Mutating a minibinder against a TonB C-terminal domain-containing protein

The target is the TonB C-terminal domain-containing protein of Hydrocarboniphaga effusa.

Target sequence: MGGRLAHATLRIAVTAALLSLTACVAYEPLAGVPKPFVESYPSGSQKRSILDLQATFAKRAPDYHELYEQALREDQNIGGEIVLALALTPDGRVADCQVIRSAMPSTQLEAWVLALTGQLEFGAVPGEGYYVFHYPLQFSKT

Starting binder sequence: KYSVDFGNIEVSKEQAEDELKDVKEDGNFTKEDIEELFVMMLQIVSDEEKEEAKKLAKEHEDNFDGEKHFKILEELYKRQ

Folding the sequences together gives this model.
């Protein structure tokens, strides 16, 4: 049973910790700045535990590690923060995810992170519309 | 070596207010509900008050008292 992981974010994620995608709006420096993600996916009536949302990411932490490991094999200088925006449907599937800020824009790592994140399942809750949140990931060499 | 660190989901003052209302209306002040509120409050408090919030989170881990901690969190929110 997936209970709330007390302080999971405070103890699993140490600090702050960045993309582009085919299914999501790129937050990339082009001639213009794209509209904010929240305008495309207005929040509805879903209620979700932040601790549960963060636990869902934590369950896939080995997969995110593998993506970073692969990226480092191709470019040993890659790293930094990627901030994701997600929109969830009430059944807990990812309707869309985008990078809203990235230290490594237009990288393959960014694309892989979006693809992986789009596959997450957060579980069903009552309510309608979208649940929108922002989540920073930090990719660091230690 | 390398790491992937997950940060904290961004929380607005409106989200924190809504959660405070929900917990108050429920009235059970469970450990899980108070933990959720701590996570939210640590992200919206001023830098000046962050040490107070951290002390409350530590006290919550060591000596849980749901109604007491809820009242302290509610007061902290009102100061923001």
């Amino acid at each position: 049973m997936g209970g709330r992981l007390a302080h999971a974010t405070l103890r699993i994620a140490v600090t702050a910790a960045l993309l582009s995608l085919t299914a999501c709006v790129a937050y990339e420096p082009l001639a213009g700045v794209p509209k904010p993600f929240v305008e495309s996916y207005p929040s509805g009536s879903q209620k979700r535990s932040i601790l549960d949302l963060q636990a869902t990411f934590a369950k896939r932490a080995p997969d995110y590690h593998e993506l970073y490991e692969q990226a480092l094999r191709e470019d040993q200088n890659i790293g930094g923060e990627i901030v994701l925006a997600l929109a969830l449907t009430p059944d807990g599937r990812v309707a869309d995810c985008q990078v809203i800020r990235s230290a490594m824009p237009s990288t393959q790592l960014e694309a892989w992170v979006l693809a992986l994140t789009g596959q997450l399942e957060f579980g069903a809750v009552p309510g309608e519309g979208y649940y929108v949140f922002h989540y920073p990931l930090q990719f660091s060499k230690t | 070596k390398y790491s992937v660190d997950f940060g904290n989901i961004e929380v607005s003052k409106e989200q924190a207010e809504d959660e405070l209302k929900d917990v108050k209306e429920d009235g059970n002040f469970t450990k899980e509900d108070i933990e959720e509120l701590f996570v939210m409050m640590l992200q919206i408090v001023s830098d000046e008050e962050k040490e107070e919030a951290k002390k409350l989170a530590k006290e919550h881990e060591d000596n849980f008292d749901g109604e007491k901690h809820f009242k302290i969190l509610e007061e902290l929110y009102k100061r923001q």

All structures and binding effects described here are computed, and none has been measured.

How do K1N and I9P alter the way the starting binder recognises the target?

Prediction: Recognition improves. Binder N1 keeps its backbone hydrogen bond to target T142 and adds another. In the binder's loop, P9 retains the isoleucine's contacts with target I50, L53, F133 and Y135, while the backbone bond to target Q54 passes to binder F6. Proline may stiffen the loop while still covering this hydrophobic patch, though either mutation could be responsible. This variant becomes the template, the best design so far, on which further mutations are made.

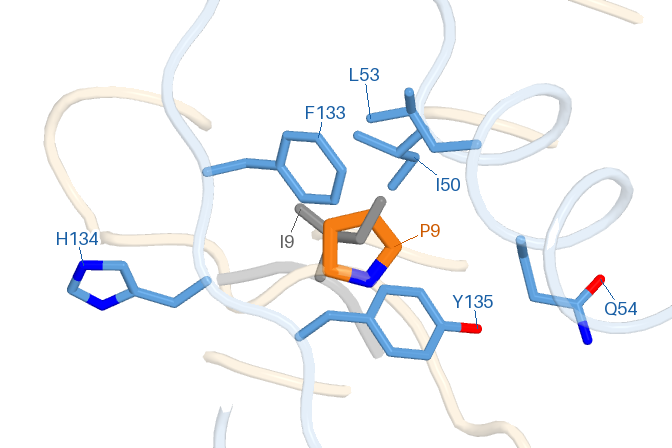
Binder I9P near target I50, L53, F133 and Y135, with the old side chain gray, the new one orange and target residues blue. These views use one predicted model apiece and draw its polar contacts as dashes; the text counts only contacts that most of the models share.

I only have budget for variants that improve binding. Does V4I with N8P qualify?

Prediction: It qualifies; binding goes up. On the binder's strand, I4 meets the same target residues as valine, Y64, H65, Y68 and F139, and its extra carbon may fill that aromatic site better. Binder P8 only grazes target Q54, which asparagine lay against, but may further stiffen the loop. Both mutations enter the template.

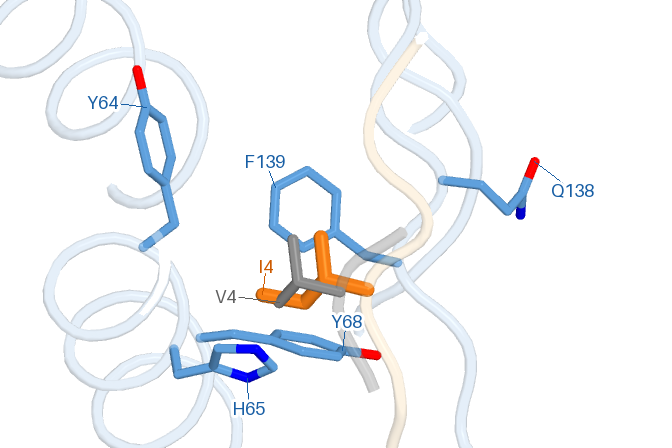
Binder V4I among target Y64, H65, Y68 and F139.

Would N1P, E36D and M40P make the binder better?

Prediction: Probably not; it looks far worse. Binder P1 still bonds to target T142, but the second helix loses its hold. There, E36 hydrogen-bonded to target S49 and the I50 backbone, whereas the shorter D36 rests against target Q54. Binder P40 loses methionine's contact with target I50, and proline may also distort the helix. The binder shifts position, and the template stays.

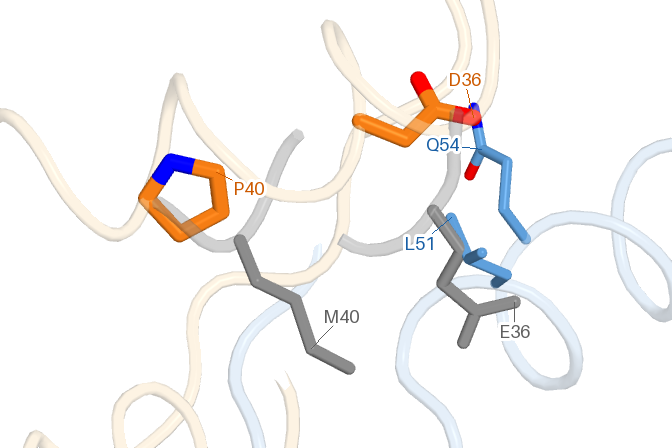
Binder E36D and M40P near target L51 and Q54, with the template overlaid on the variant's pose.

Does the variant with E10I, E35D and E36Q bind the target less or more avidly than the template?

Prediction: Less avidly. Binder I10 keeps its backbone bond with target H134 but cannot replace glutamate's salt bridge to target R101. In the second helix, D35 leaves target L51, and Q36 bonds to the backbone of target R48 and I50 but loses the hydrogen bond to S49. The binder shifts, and the lost charges plausibly contribute. None of these is kept.

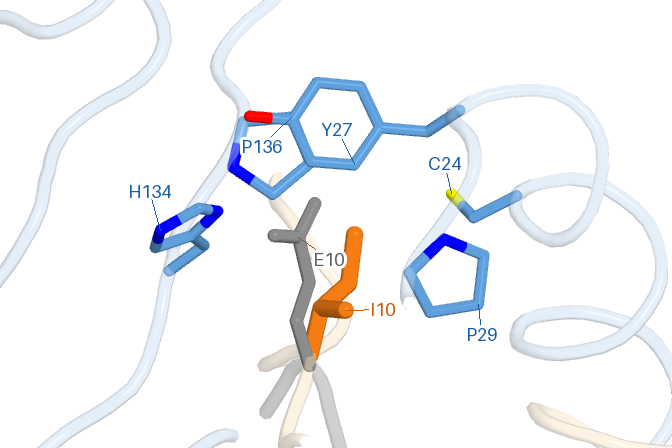
Binder E10I near target Y27, P29, H134 and P136, with the template overlaid on the variant's pose.

Is the variant with I34M and F64G a poorer binder than the template?

Prediction: Yes, a far poorer binder. Neither binder position touches the target consistently, before or after, so contacts do not explain it. The pose changes, perhaps because replacing a large aromatic with glycine unsettles the binder's own fold. The template is unchanged.

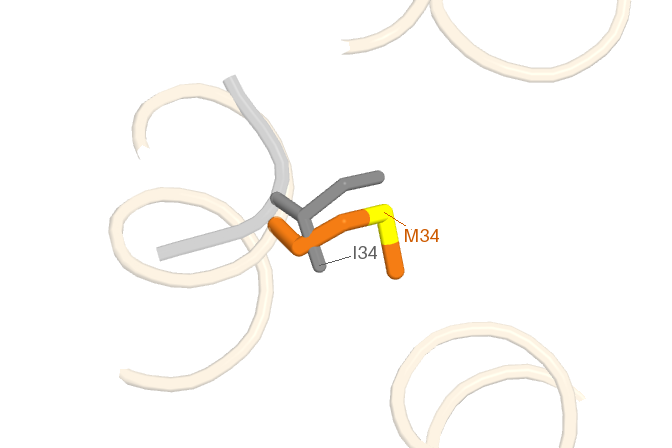
Binder I34M, with no target residue close enough to draw.

Is I4Q with E32T positive, negative or null for affinity?

Prediction: Negative, most likely. Binder Q4 gains a hydrogen bond to target H65 but gives up isoleucine's contacts with target Y64 and Y68. Position 32 only brushes target L51 either way, so a polar side chain in the aromatic site is the likelier cause. Both mutations are dropped.

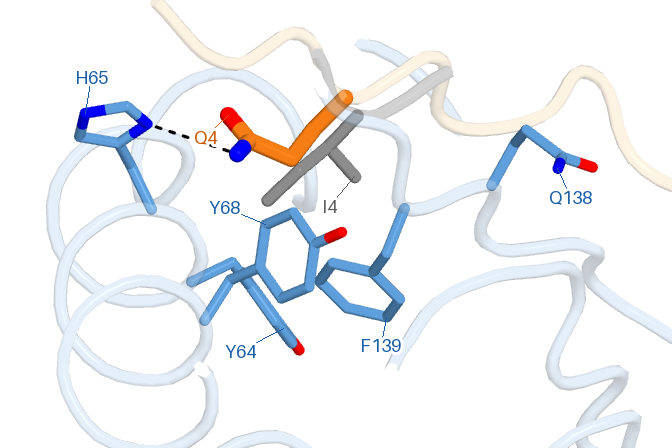
Binder I4Q among target Y64, H65, Y68 and F139.

How do F6I and P9M alter the way the binder recognises the target?

Prediction: Recognition worsens greatly, and no reliable bound arrangement emerges. In the template, F6 lies against target A61, Y64, Y135 and L137, and P9 covers the neighbouring patch. Both replacements are hydrophobic, which suggests that shape matters too, although their effects cannot be separated. The template stands.

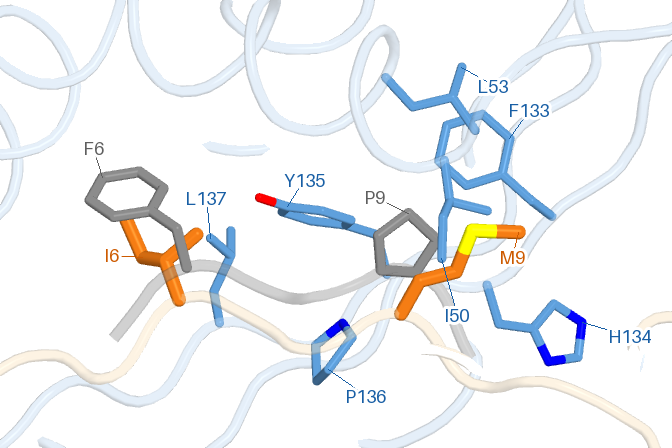
Binder F6I and P9M overlaid on the template's pose, near target I50, L53, F133, Y135 and L137.

On a budget that covers only improved binders, does I4P with P9T qualify?

Prediction: It doesn't; binding falls sharply, and the binder's placement is uncertain. Proline at 4 probably disturbs the binder strand that pairs with target Q138 and S140, besides removing isoleucine from the aromatic site. Threonine at 9 brings a hydroxyl to a hydrophobic patch. Either could do harm, and neither is kept.

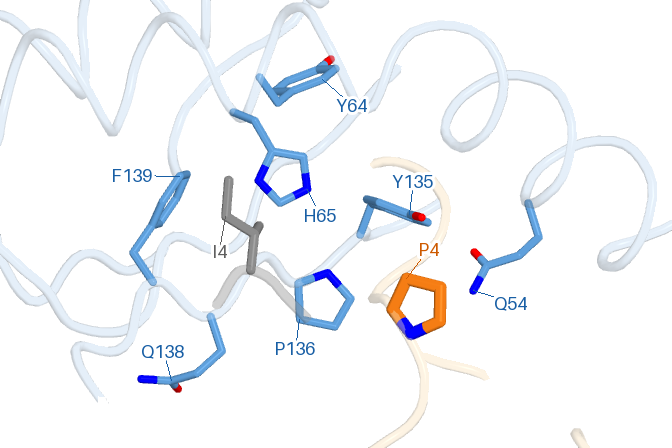
Binder I4P overlaid on the template's pose, near target Y64, H65, Q138 and F139.

Would Y2F, D18E and E32R make the binder better?

Prediction: Probably, yes. Binder F2 loses tyrosine's hydrogen bonds to target H65 and E69 but still lies against those residues, Y68 and L72. In the first helix, E18 comes just within reach of target K47. Binder R32, where glutamate hardly met the target, forms a salt bridge with target D52, hydrogen-bonds to S49 and rests on L51. That charge reversal is the most plausible source of the gain, but it is not tested alone. All three join the template.

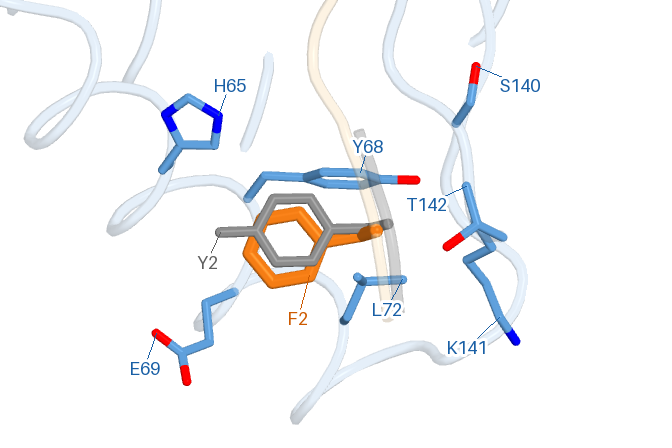
Binder Y2F beside target H65, Y68, E69 and L72.

Does the variant with E19Q and I34M bind less or more avidly than the template?

Prediction: About equally avidly. Neither binder position makes a lasting target contact with either side chain. Since I34M is tolerated here, F64G is the likelier cause of the earlier large loss. The template is retained.

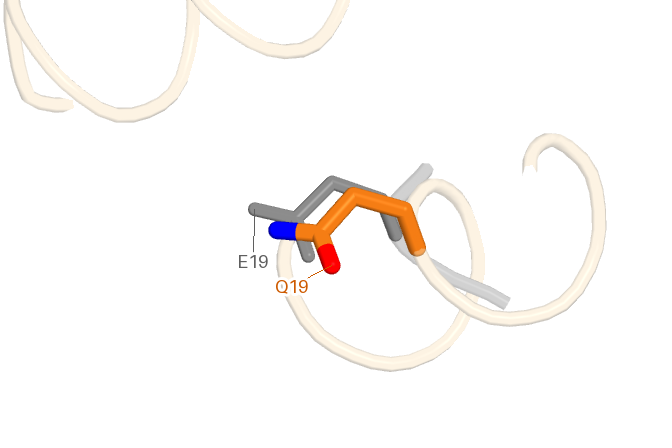
Binder E19Q, with no target residue close enough to draw.

Is the variant with D22E, D33G and E51K a poorer binder than the template?

Prediction: No, a roughly equivalent binder. In the binder's first helix, E22 preserves aspartate's salt bridge to target K47, so either acid seems to serve. Binder positions 33 and 51 remain off the interface. Nothing is carried forward.

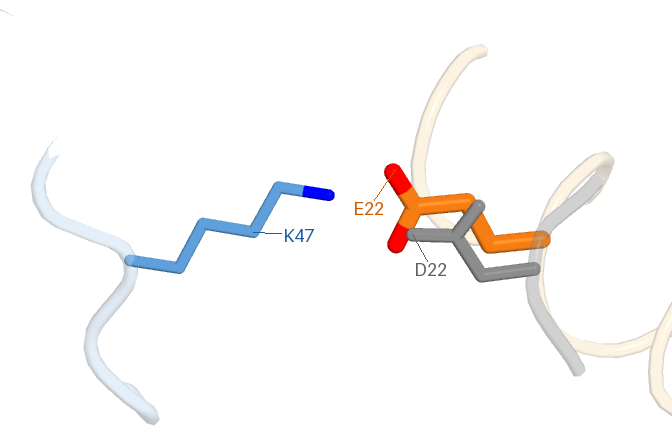
Binder D22E beside target K47.

Is S3H with E35L positive, negative or null for affinity?

Prediction: Null, most likely. Binder residue 3 pairs with target S140 through its backbone, which histidine does just as serine did. Binder L35 rests on target L51 as glutamate did, with no evident reward for being more hydrophobic. The template stays.

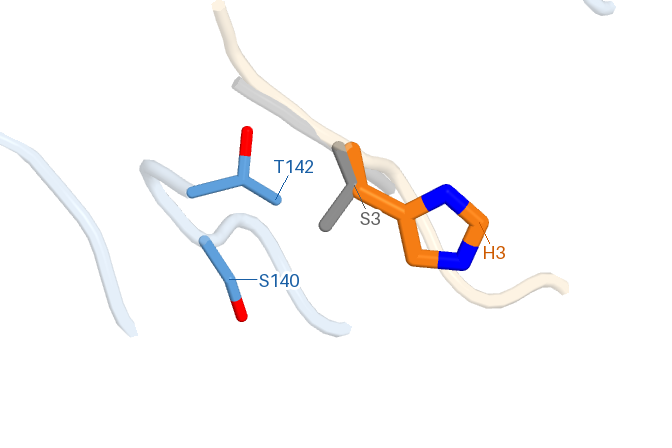
Binder S3H near target S140 and T142.

How do F2R and M40F alter the way the binder recognises the target?

Prediction: Recognition worsens. Binder R2 gains a salt bridge to target E69 but loses the ring's contact with H65. Binder F40 meets target I50 as methionine did, while binder F6 and G7 lose backbone bonds to target Q54 and Y135. The missing ring at 2 or the added bulk at 40 could be responsible, and neither is kept.

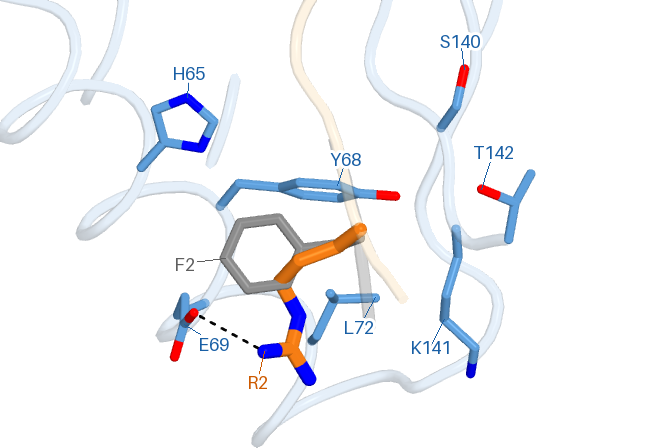
Binder F2R beside target H65, Y68, E69 and L72.

If I can only afford variants that improve binding, does S3H with E19Q qualify?

Prediction: It doesn't; binding is essentially flat. Binder H3 maintains the backbone pairing with target S140, and position 19 stays clear of the target. The template is unchanged.

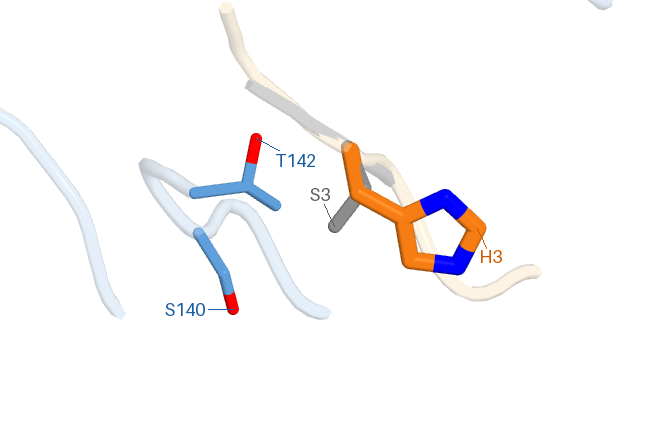
Binder S3H alongside target S140 and T142.

Would S3H and D47E make the binder better?

Prediction: Probably not; it looks about the same. The backbone bond from binder residue 3 to target S140 persists, and neither acid at 47, in the binder's third helix, engages the target. Neither mutation is adopted.

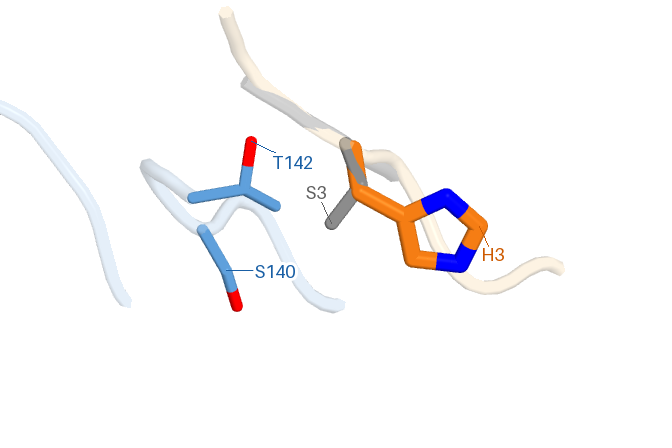
Binder S3H with target S140 and T142.

Does the variant with S3K and Q15E bind less or more avidly than the template?

Prediction: About equally avidly. Binder K3 keeps the backbone bond and also lays its side chain against target S140 and T142, to no clear benefit. Position 15, in the binder's first helix, has no stable target contact either way. The template stands.

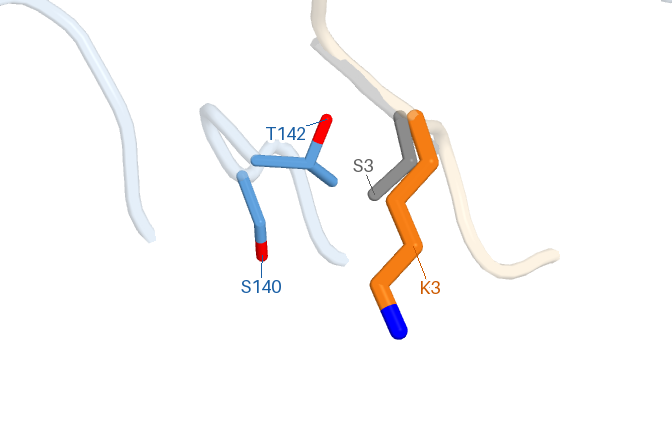
Binder S3K near target S140 and T142.

The best design overall carries K1N, Y2F, V4I, N8P, I9P, D18E and E32R. It is predicted to bind far better than the starting binder, with a confidently modelled interface.

Final binder sequence: NFSIDFGPPEVSKEQAEEELKDVKEDGNFTKRDIEELFVMMLQIVSDEEKEEAKKLAKEHEDNFDGEKHFKILEELYKRQ

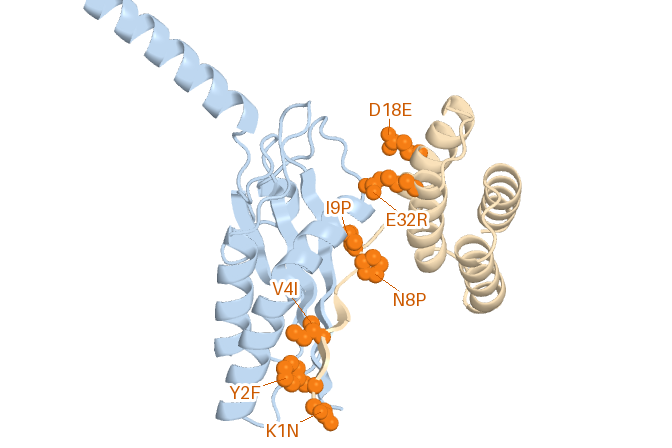
The final complex, with the target pale blue, the binder pale orange and side chains that differ from the start shown as orange spheres.

For this target, the predictions favor a binder whose opening strand and loop pair, backbone to backbone, with target H134 to T142. They favor an aromatic at binder position 2, isoleucine at 4 and phenylalanine at 6, set against the target's hydrophobic and aromatic residues, followed by prolines at 8 and 9. Position 3 accepts serine, histidine or lysine. Around this core they favor matched charges: binder E10 with target R101, an acid at 22 with target K47, and R32 with target D52. In the second helix, binder E36 bonds to target S49 and I50, while V39 and M40 cover I50.

The predictions argue against a polar residue or proline at binder position 4, replacing F6 or P9, altering E10 or E36, proline at 40 and glycine at 64. Because mutations come in groups, each of these preferences is an inference.